Engineer: How does a small helical protein grip a β-sheet surface that mixes greasy side chains with polar and charged ones? The target is an allene oxide cyclase barrel-like domain-containing protein from Actinomycetes.

Target sequence: MHTLLTAILLTVTAWVPAPSTPWDVPAGARCDFPVHAEPVVDEVKTRVLARYPDGSTKREAYVGDLVLAVTNTGTGETLDADLSGSALVEYQPGGTLTTNSTWYLIGPALFGFREGGGNRPRGIWVFDGVYTVAFGPDGYKTVTVHHGSERNLCTELA

Starting 65-residue minibinder: MDLQIAKYLLQVFILSAGEDDIGIDFEKIKDVKLLYNAIMTYIKEPNKKEYFKKVLKFLRKLLGN

Structure prediction before any mutation:
């Protein structure tokens, strides 16, 4: 019989803040113009739900409010993107958030696609609804939308 | 939608309501349509917290928890 204390120490953590850092991409990387994004609301937190025997993360969750201000720095056009969706991330052994992992999502979240980077055209995509994002070993991302919508912020900021 | 995807999305639903994953053995859930319908109702429900309580209560009864 496995004790509850042992399971807690090996597999589960408390919620820990997981704030987003501002980011920039040059013209051509996602949109035809340069883009800057920074959080204006960030209450995102993460929790480890399961670990492999070697202690590496097998499954973790992300929840909490996130709003990014996303700017076309070529023109100054800015929009606020609600990205307060929740996710469960399942890792293959040795996987990372963007390689050999699968994200299971409800609600809005943002994923950037470089040219050839996944099953969506180059862009800054916001998905909202019920969907998954699977990352291959080289970071190729495959989005499957079971319900909901998707939009490319490059179009909205052009 | 396969059964494993539906189970993980249900976990996201529970966690997004601000509750811990308490006492639900997701490996015992075999009804994909039940899971999917709960998820779809959740995304349309204006009172997420009350809906979550109902779904959790139902799942506990179904699984004998």

Analyst: Every structure and binding outcome here is a computed prediction, with nothing measured. The binder lays its first helix across the target's strands, with the second alongside. Each mutant is built on and compared with the reference, the best design so far.

Engineer: What about Tyr42→Gln with Ile43→Ser in the second helix? Tyr42 has no steady contact, while Ile43 rests on target Val130 and His147.

Analyst: This mutant underperforms in silico, so the start remains the reference. No reliable bound arrangement emerges. Losing hydrophobic bulk may weaken the interface or the binder's fold.

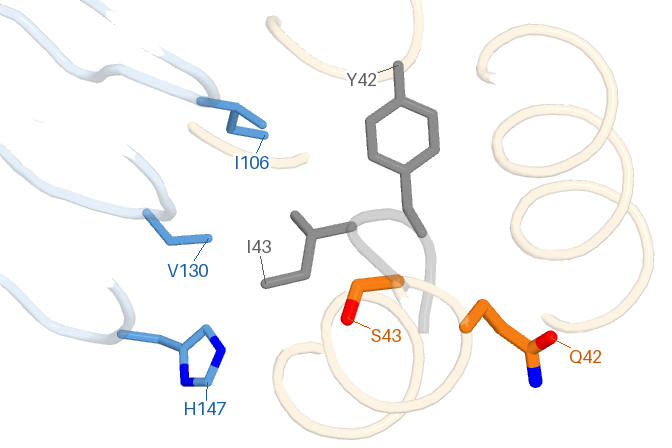
Tyr42→Gln and Ile43→Ser near target Ile106, Val130 and His147, with old side chains gray, new ones orange and target residues blue. Here and below, any dashes link polar atoms that lie close in one sampled model; some don't hold up in repeat predictions, and the text doesn't count them.

Engineer: And Ile5→Met with Leu9→Met in the first helix? Both original residues touch target Tyr104, and Leu9 also meets Val130.

Analyst: The pair is predicted to be neutral and is not kept. Met5 additionally reaches target Thr132 and His146, and Met9 reaches Ile106 and Tyr131. Methionine's flexibility may offset the wider contact.

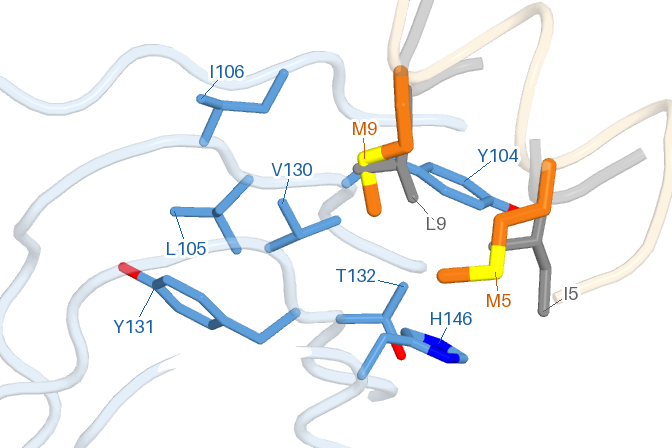
Ile5→Met and Leu9→Met with target Tyr104, Ile106, Val130 and His146.

Engineer: What of Phe13→Ala with Asp21→Phe? Phe13 only grazes target Ile106, and Asp21, in a loop, has no steady partner.

Analyst: Together they are expected to enhance affinity greatly, making this the reference. Ala13 still grazes Ile106, while binder Phe21 and Leu15 both gain contact with target Leu49. Covering that leucine may help, as may shedding a little-used ring, but neither replacement is isolated.

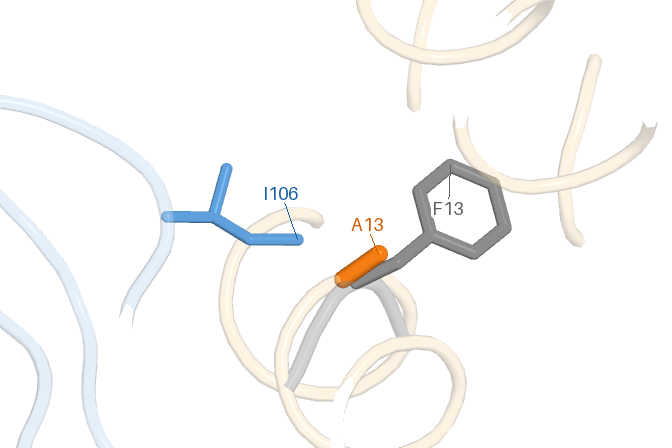
Phe13→Ala beside target Ile106.

Engineer: How about Ile5→Phe with Ile43→Leu? The isoleucines lie against target Tyr104 and Val130, respectively.

Analyst: That is a poorer predicted binder, and it is dropped. Phe5 adds target Thr132 and His146, and Leu43 keeps Val130, but binder Val12 and Ile39 lose target Tyr104 and Val130, respectively. The altered shapes may unsettle neighboring packing.

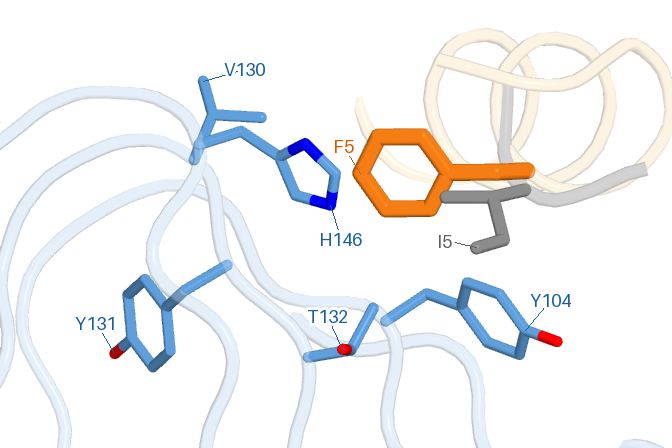
Ile5→Phe with target Tyr104, Thr132 and His146.

Engineer: Consider Tyr8→Asn with Leu9→Val. Tyr8 hydrogen-bonds to target Arg59 and Glu90 and lies against Leu88 and Tyr104. Leu9 touches target Tyr104, Leu105 and Val130.

Analyst: This outperforms the reference in silico and replaces it. Asn8 retains the Arg59 bond and Tyr104 contact, and binder Gln11 also bonds to Arg59. Val9 sits on target Ile106 and Val130, where a shorter side chain may seat the helix better.

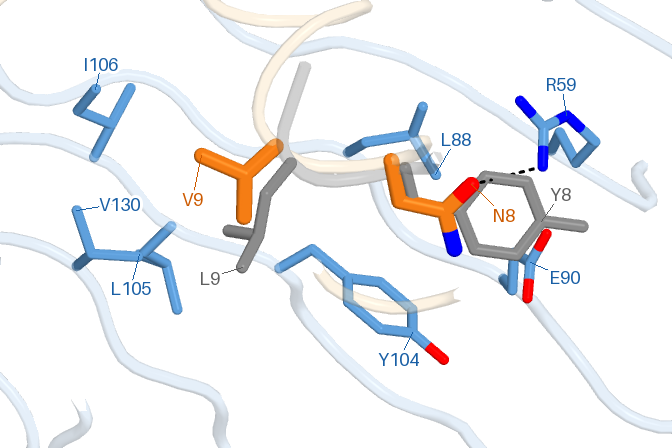
Tyr8→Asn and Leu9→Val with target Arg59, Glu90, Tyr104 and Val130.

Engineer: What does Val9→Leu do alone, at that contact with target Ile106 and Val130?

Analyst: It is predicted to diminish binding, so valine stays. Leu9 trades Ile106 for target Tyr104. Binder Asn8 and Val12 gain contacts, while Met1, Ile5 and Ala13 lose some. This single replacement suggests that the compact side chain fits better.

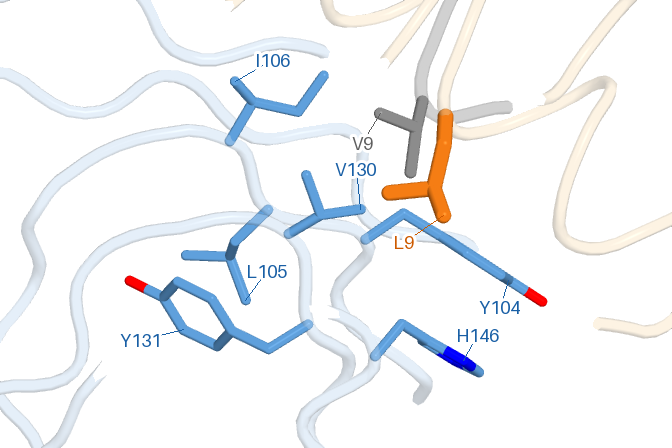
Val9→Leu among target Tyr104, Ile106 and Val130.

Engineer: And Asn8→Tyr alone? The asparagine bonds to target Arg59 and touches Tyr104.

Analyst: Predicted binding is essentially unchanged, and the reference stands. Tyr8 recovers target Glu90 and Leu88, while binder Gln11 loses its Arg59 bond. The earlier gain therefore seems to come from Val9.

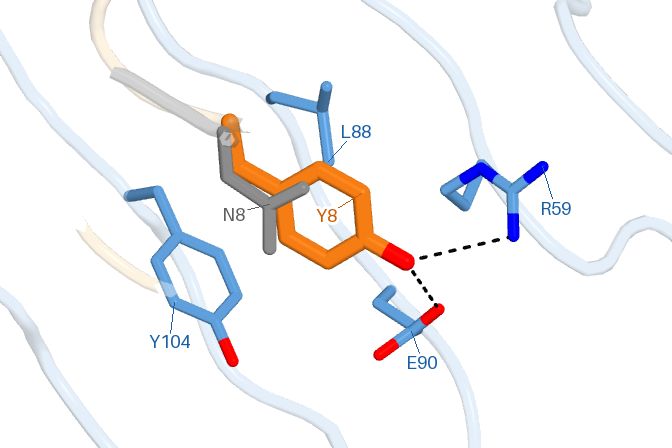
Asn8→Tyr with target Arg59, Leu88, Glu90 and Tyr104.

Engineer: What about Val12→Phe with Leu15→Gly? Val12 nestles against target Ser86, Ala87 and Leu88, and binder Leu15 against target Trp15 and Leu49.

Analyst: The pair is predicted to be strongly deleterious and is discarded. The binder cannot be placed with confidence. Phenylalanine may crowd the strand, while glycine removes a hydrophobic contact and tends to destabilize helices.

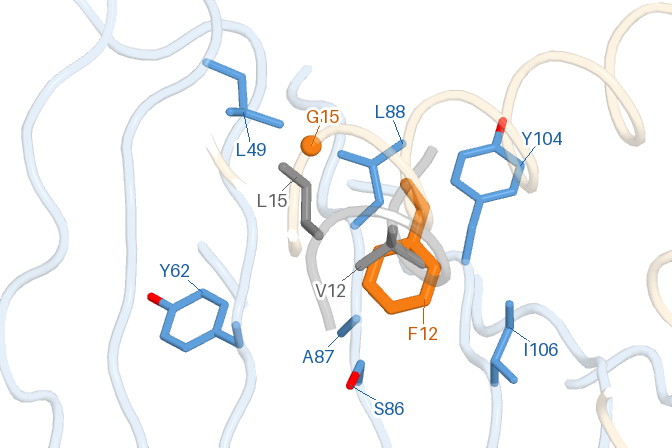
Val12→Phe and Leu15→Gly with target Leu49, Ser86, Ala87 and Leu88.

Engineer: And Leu15→Glu with Ile39→Ser? Leu15 has those same partners, and Ile39, in the second helix, skims target Ile106 and Val130.

Analyst: This is a far poorer predicted binder, so neither is kept. Its position on the target is uncertain. A carboxylate probably suits the greasy patch badly, and serine could loosen the binder's core.

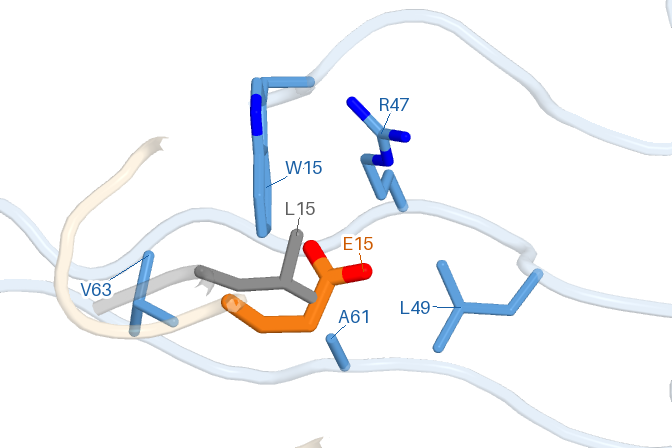
Leu15→Glu near target Trp15, Arg47 and Leu49.

Engineer: Suppose Ile5→Thr accompanies Asn8→Tyr. Ile5 now touches target Tyr104, Thr132 and His146, and Asn8 still meets Arg59 and Tyr104.

Analyst: The combination is predicted to boost binding and becomes the reference. Thr5 touches only Tyr104, and Tyr8 bonds to target Arg59 and Glu90. Since tyrosine alone is neutral, threonine likely makes the difference, perhaps because less bulk suits this spot.

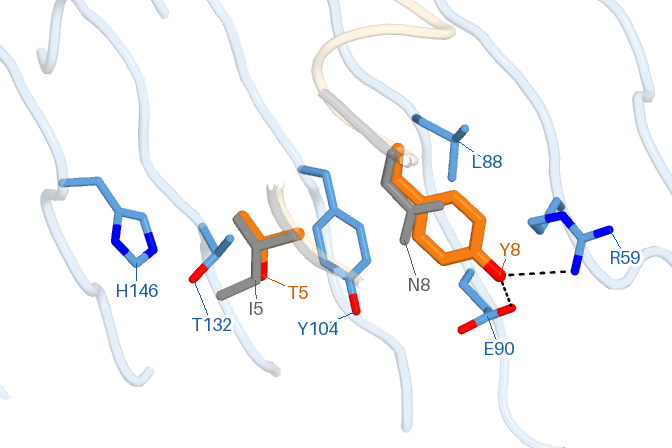
Ile5→Thr and Asn8→Tyr with target Arg59, Glu90, Tyr104 and His146.

Engineer: What follows from Met1→Arg with Met40→Leu? Both methionines touch target Val130, with Met1 also on His146 and Met40 on His147.

Analyst: They are expected to reduce affinity sharply, and the methionines stay. Neither new residue holds a steady target contact. Arginine's charge and leucine's shorter reach could each leave this patch uncovered.

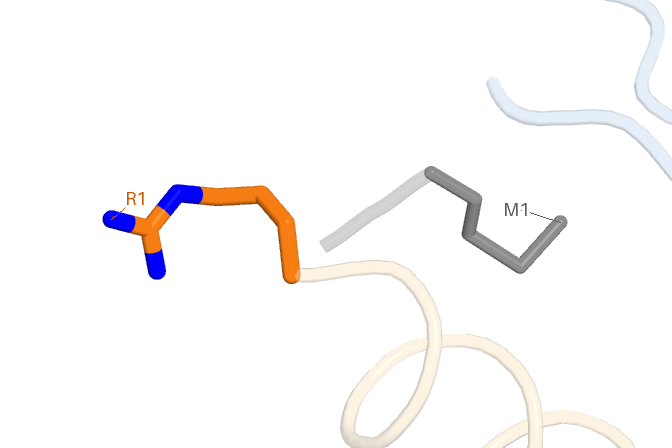
Met1→Arg, with the old binder laid onto the new pose.

Engineer: How about Ala6→Leu in the first helix with Glu45→Pro in a loop? Neither original residue steadily touches the target.

Analyst: The mutant underperforms badly in silico and is set aside. Neither newcomer engages the target, and binder Val9 loses a contact with target Tyr104. That hardly explains the drop, which might reflect strain within the binder.

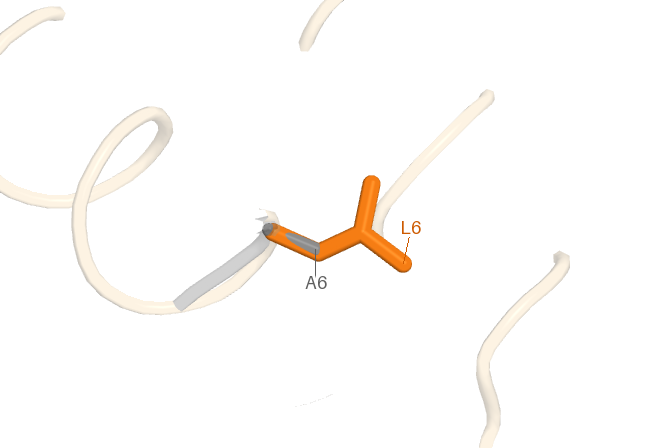
Ala6→Leu, with no target residue near enough to draw.

Engineer: And Ser16→Leu with Ile39→Trp? Ser16 lies against target Val63, while Ile39 brushes Ile106 and Val130.

Analyst: These are predicted to diminish binding severely, leaving the reference unchanged. There is no dependable complex to inspect. Both replacements add bulk, so crowding is plausible.

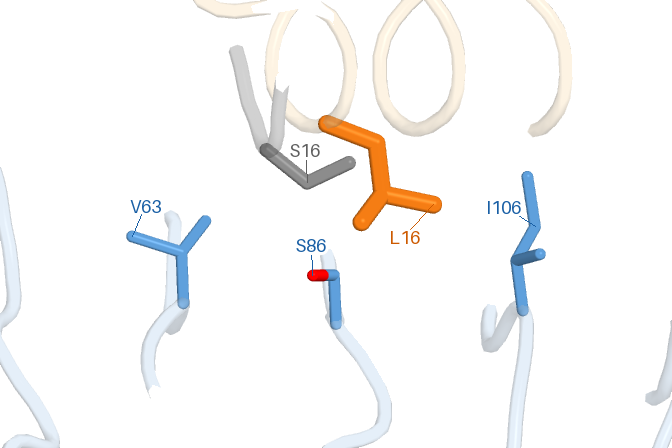
Ser16→Leu with target Val63, Ser86 and Ile106.

Engineer: What of Tyr8→Phe with Tyr42→Phe? Tyr8 bonds to target Arg59 and Glu90, and Tyr42 now touches target Ile106.

Analyst: Removing both hydroxyls is predicted to be neutral, and the tyrosines stay. Both rings keep their packing partners, though Phe8 loses the hydrogen bonds. Those bonds may add little because water competes for them.

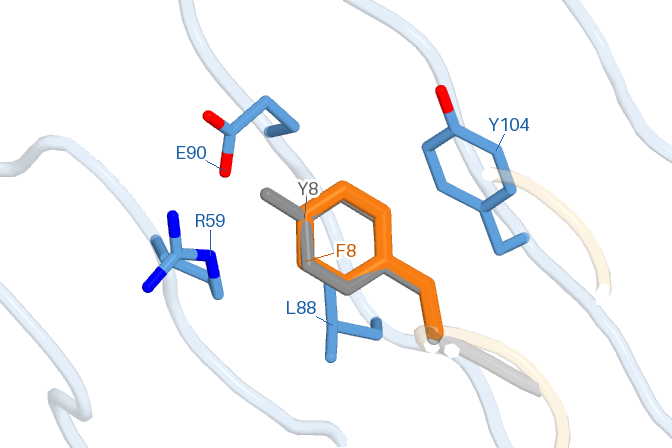
Tyr8→Phe against target Arg59, Leu88, Glu90 and Tyr104.

Engineer: Take Tyr8→Arg with Asp20→Asn. Tyr8 has the same partners, and loop residue Asp20 forms a salt bridge with target Arg47.

Analyst: The mutant performs about equally in silico and is not adopted. Arg8 pairs with target Glu90 but sits near the positive Arg59. Asn20 loses the bridge, and binder Gln4 gains a bond to Glu90. Gains and losses may cancel, or each may be small.

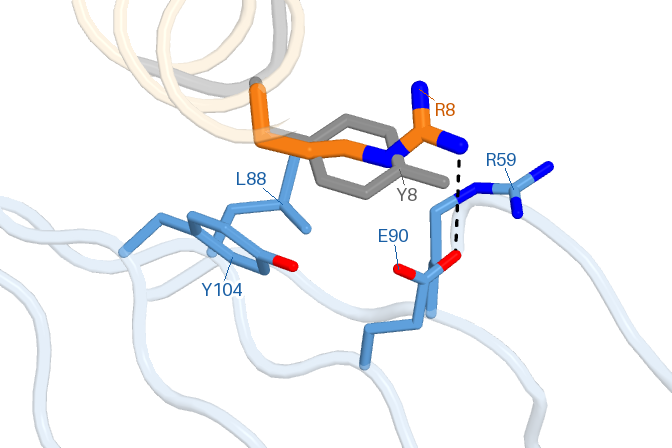
Tyr8→Arg beside target Arg59 and Glu90.

Engineer: What about Met1→Leu with Val9→Met? Met1 covers target Val130 and His146, and Val9 meets Tyr104, Ile106 and Val130.

Analyst: Reduced affinity is expected, so the reference holds. Leu1 loses Val130, Met9 adds target Tyr131, and binder Ala13 and Ser16 lose contacts. A longer residue at position 9 may again hinder seating, though Leu1 could contribute.

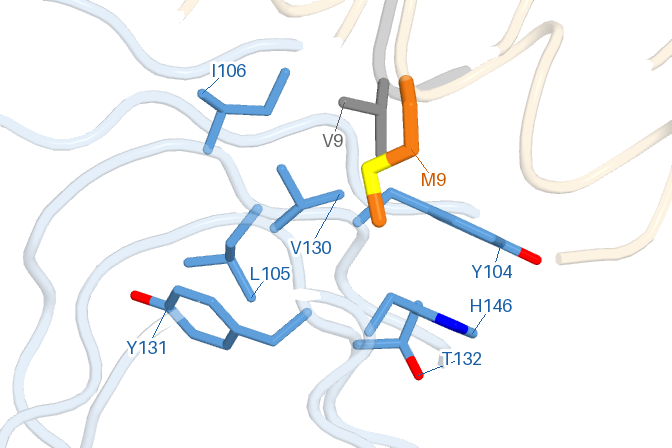
Val9→Met with target Tyr104, Ile106, Val130 and Tyr131.

Engineer: And Met1→Ser with Val12→Leu? Met1 sits as before, and Val12 rests on target Ser86, Ala87 and Leu88.

Analyst: This pair is predicted to be highly deleterious and is left behind. Ser1 has no lasting contact, while Leu12 extends to target Leu105 and Ile106. Lost methionine packing, excess bulk at position 12, or both could be responsible.

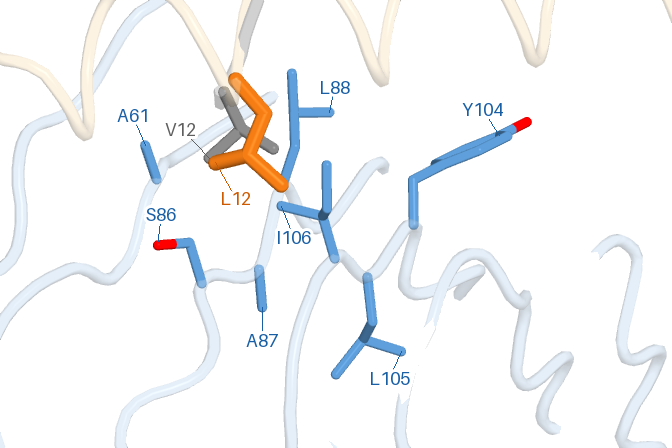
Val12→Leu with target Ser86, Ala87, Leu88 and Ile106.

Engineer: What does Phe52→Val do? Phe52 lies in the third helix, without a steady target contact.

Analyst: It is predicted to be beneficial and is carried forward. Val52 has no target partner either, but binder Ser16 gains a hydrogen bond to target Ser86, and Val9 loses target Tyr104. The effect seems indirect, perhaps through repacking of the helices.

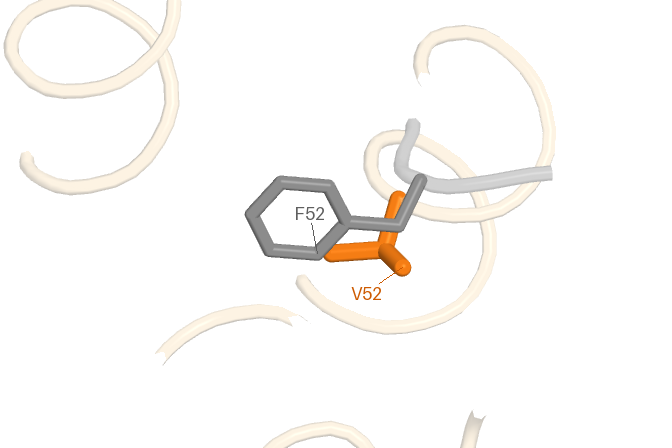
Phe52→Val, with no target residue close enough to show.

Engineer: How about Ala13→Gly with Asp20→Leu? Ala13 lightly touches target Ile106, and Asp20 pairs with target Arg47.

Analyst: In silico it underperforms by a wide margin and is rejected. No trustworthy placement results. The bridge is also lost in the neutral mutant containing Asn20, so helix weakening by glycine or a poorly accommodated leucine may matter more.

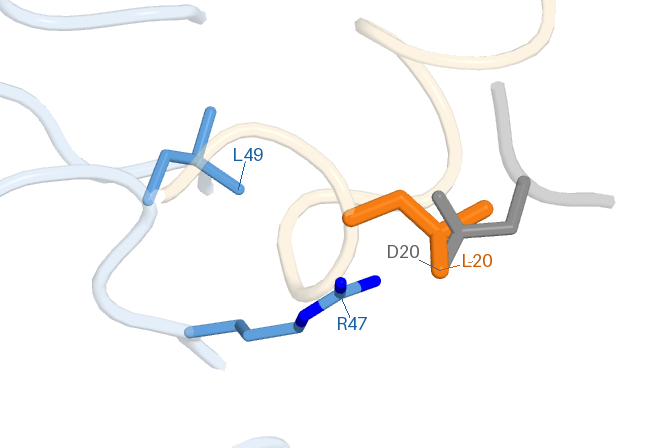
Asp20→Leu near target Arg47 and Leu49, with the mutant laid onto the earlier design's pose.

Engineer: Which design is best overall?

Analyst: The one carrying Ile5→Thr, Leu9→Val, Phe13→Ala, Asp21→Phe and Phe52→Val. It is a far better predicted binder than the start, with a confidently modelled interface.

Its sequence: MDLQTAKYVLQVAILSAGEDFIGIDFEKIKDVKLLYNAIMTYIKEPNKKEYVKKVLKFLRKLLGN

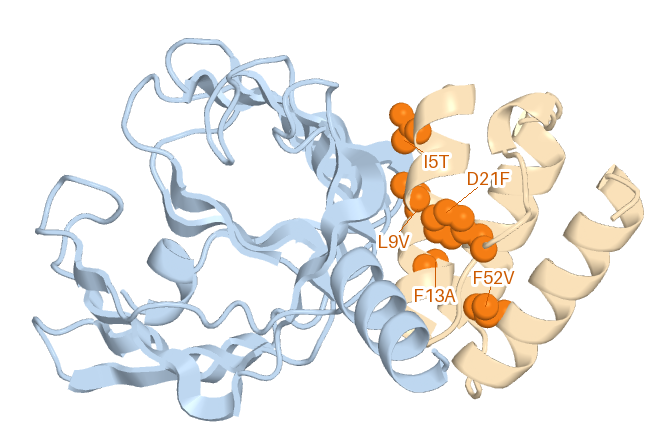
The final complex, with the target pale blue, the binder pale orange and side chains that differ from the start as orange spheres.

Engineer: So what does this target want from a binder?

Analyst: The predictions favor compact side chains along the first helix: Thr5 on target Tyr104, Val9 on Ile106 and Val130, Val12 on Ser86 through Leu88, and Ser16 on Val63 and Ser86. Around these they favor larger hydrophobic residues: Leu15 on target Trp15 and Leu49, Met1 and Met40 on Val130 and the nearby histidines, and Tyr42 and Ile43 on Ile106. Ala13 with Phe21 is also favored, although Phe21 has no steady contact in the final complex, and so is Val52. Binder position 8 is permissive, accepting aromatic, amide or basic side chains in the combinations seen.

The predictions argue against extra bulk at positions 5, 9, 12 and 16, glycine in the first helix, and polar replacements of the hydrophobic contacts, though most of that evidence comes from paired replacements. Additional contacts do not reliably improve predicted binding, and replacements away from the interface can move it either way.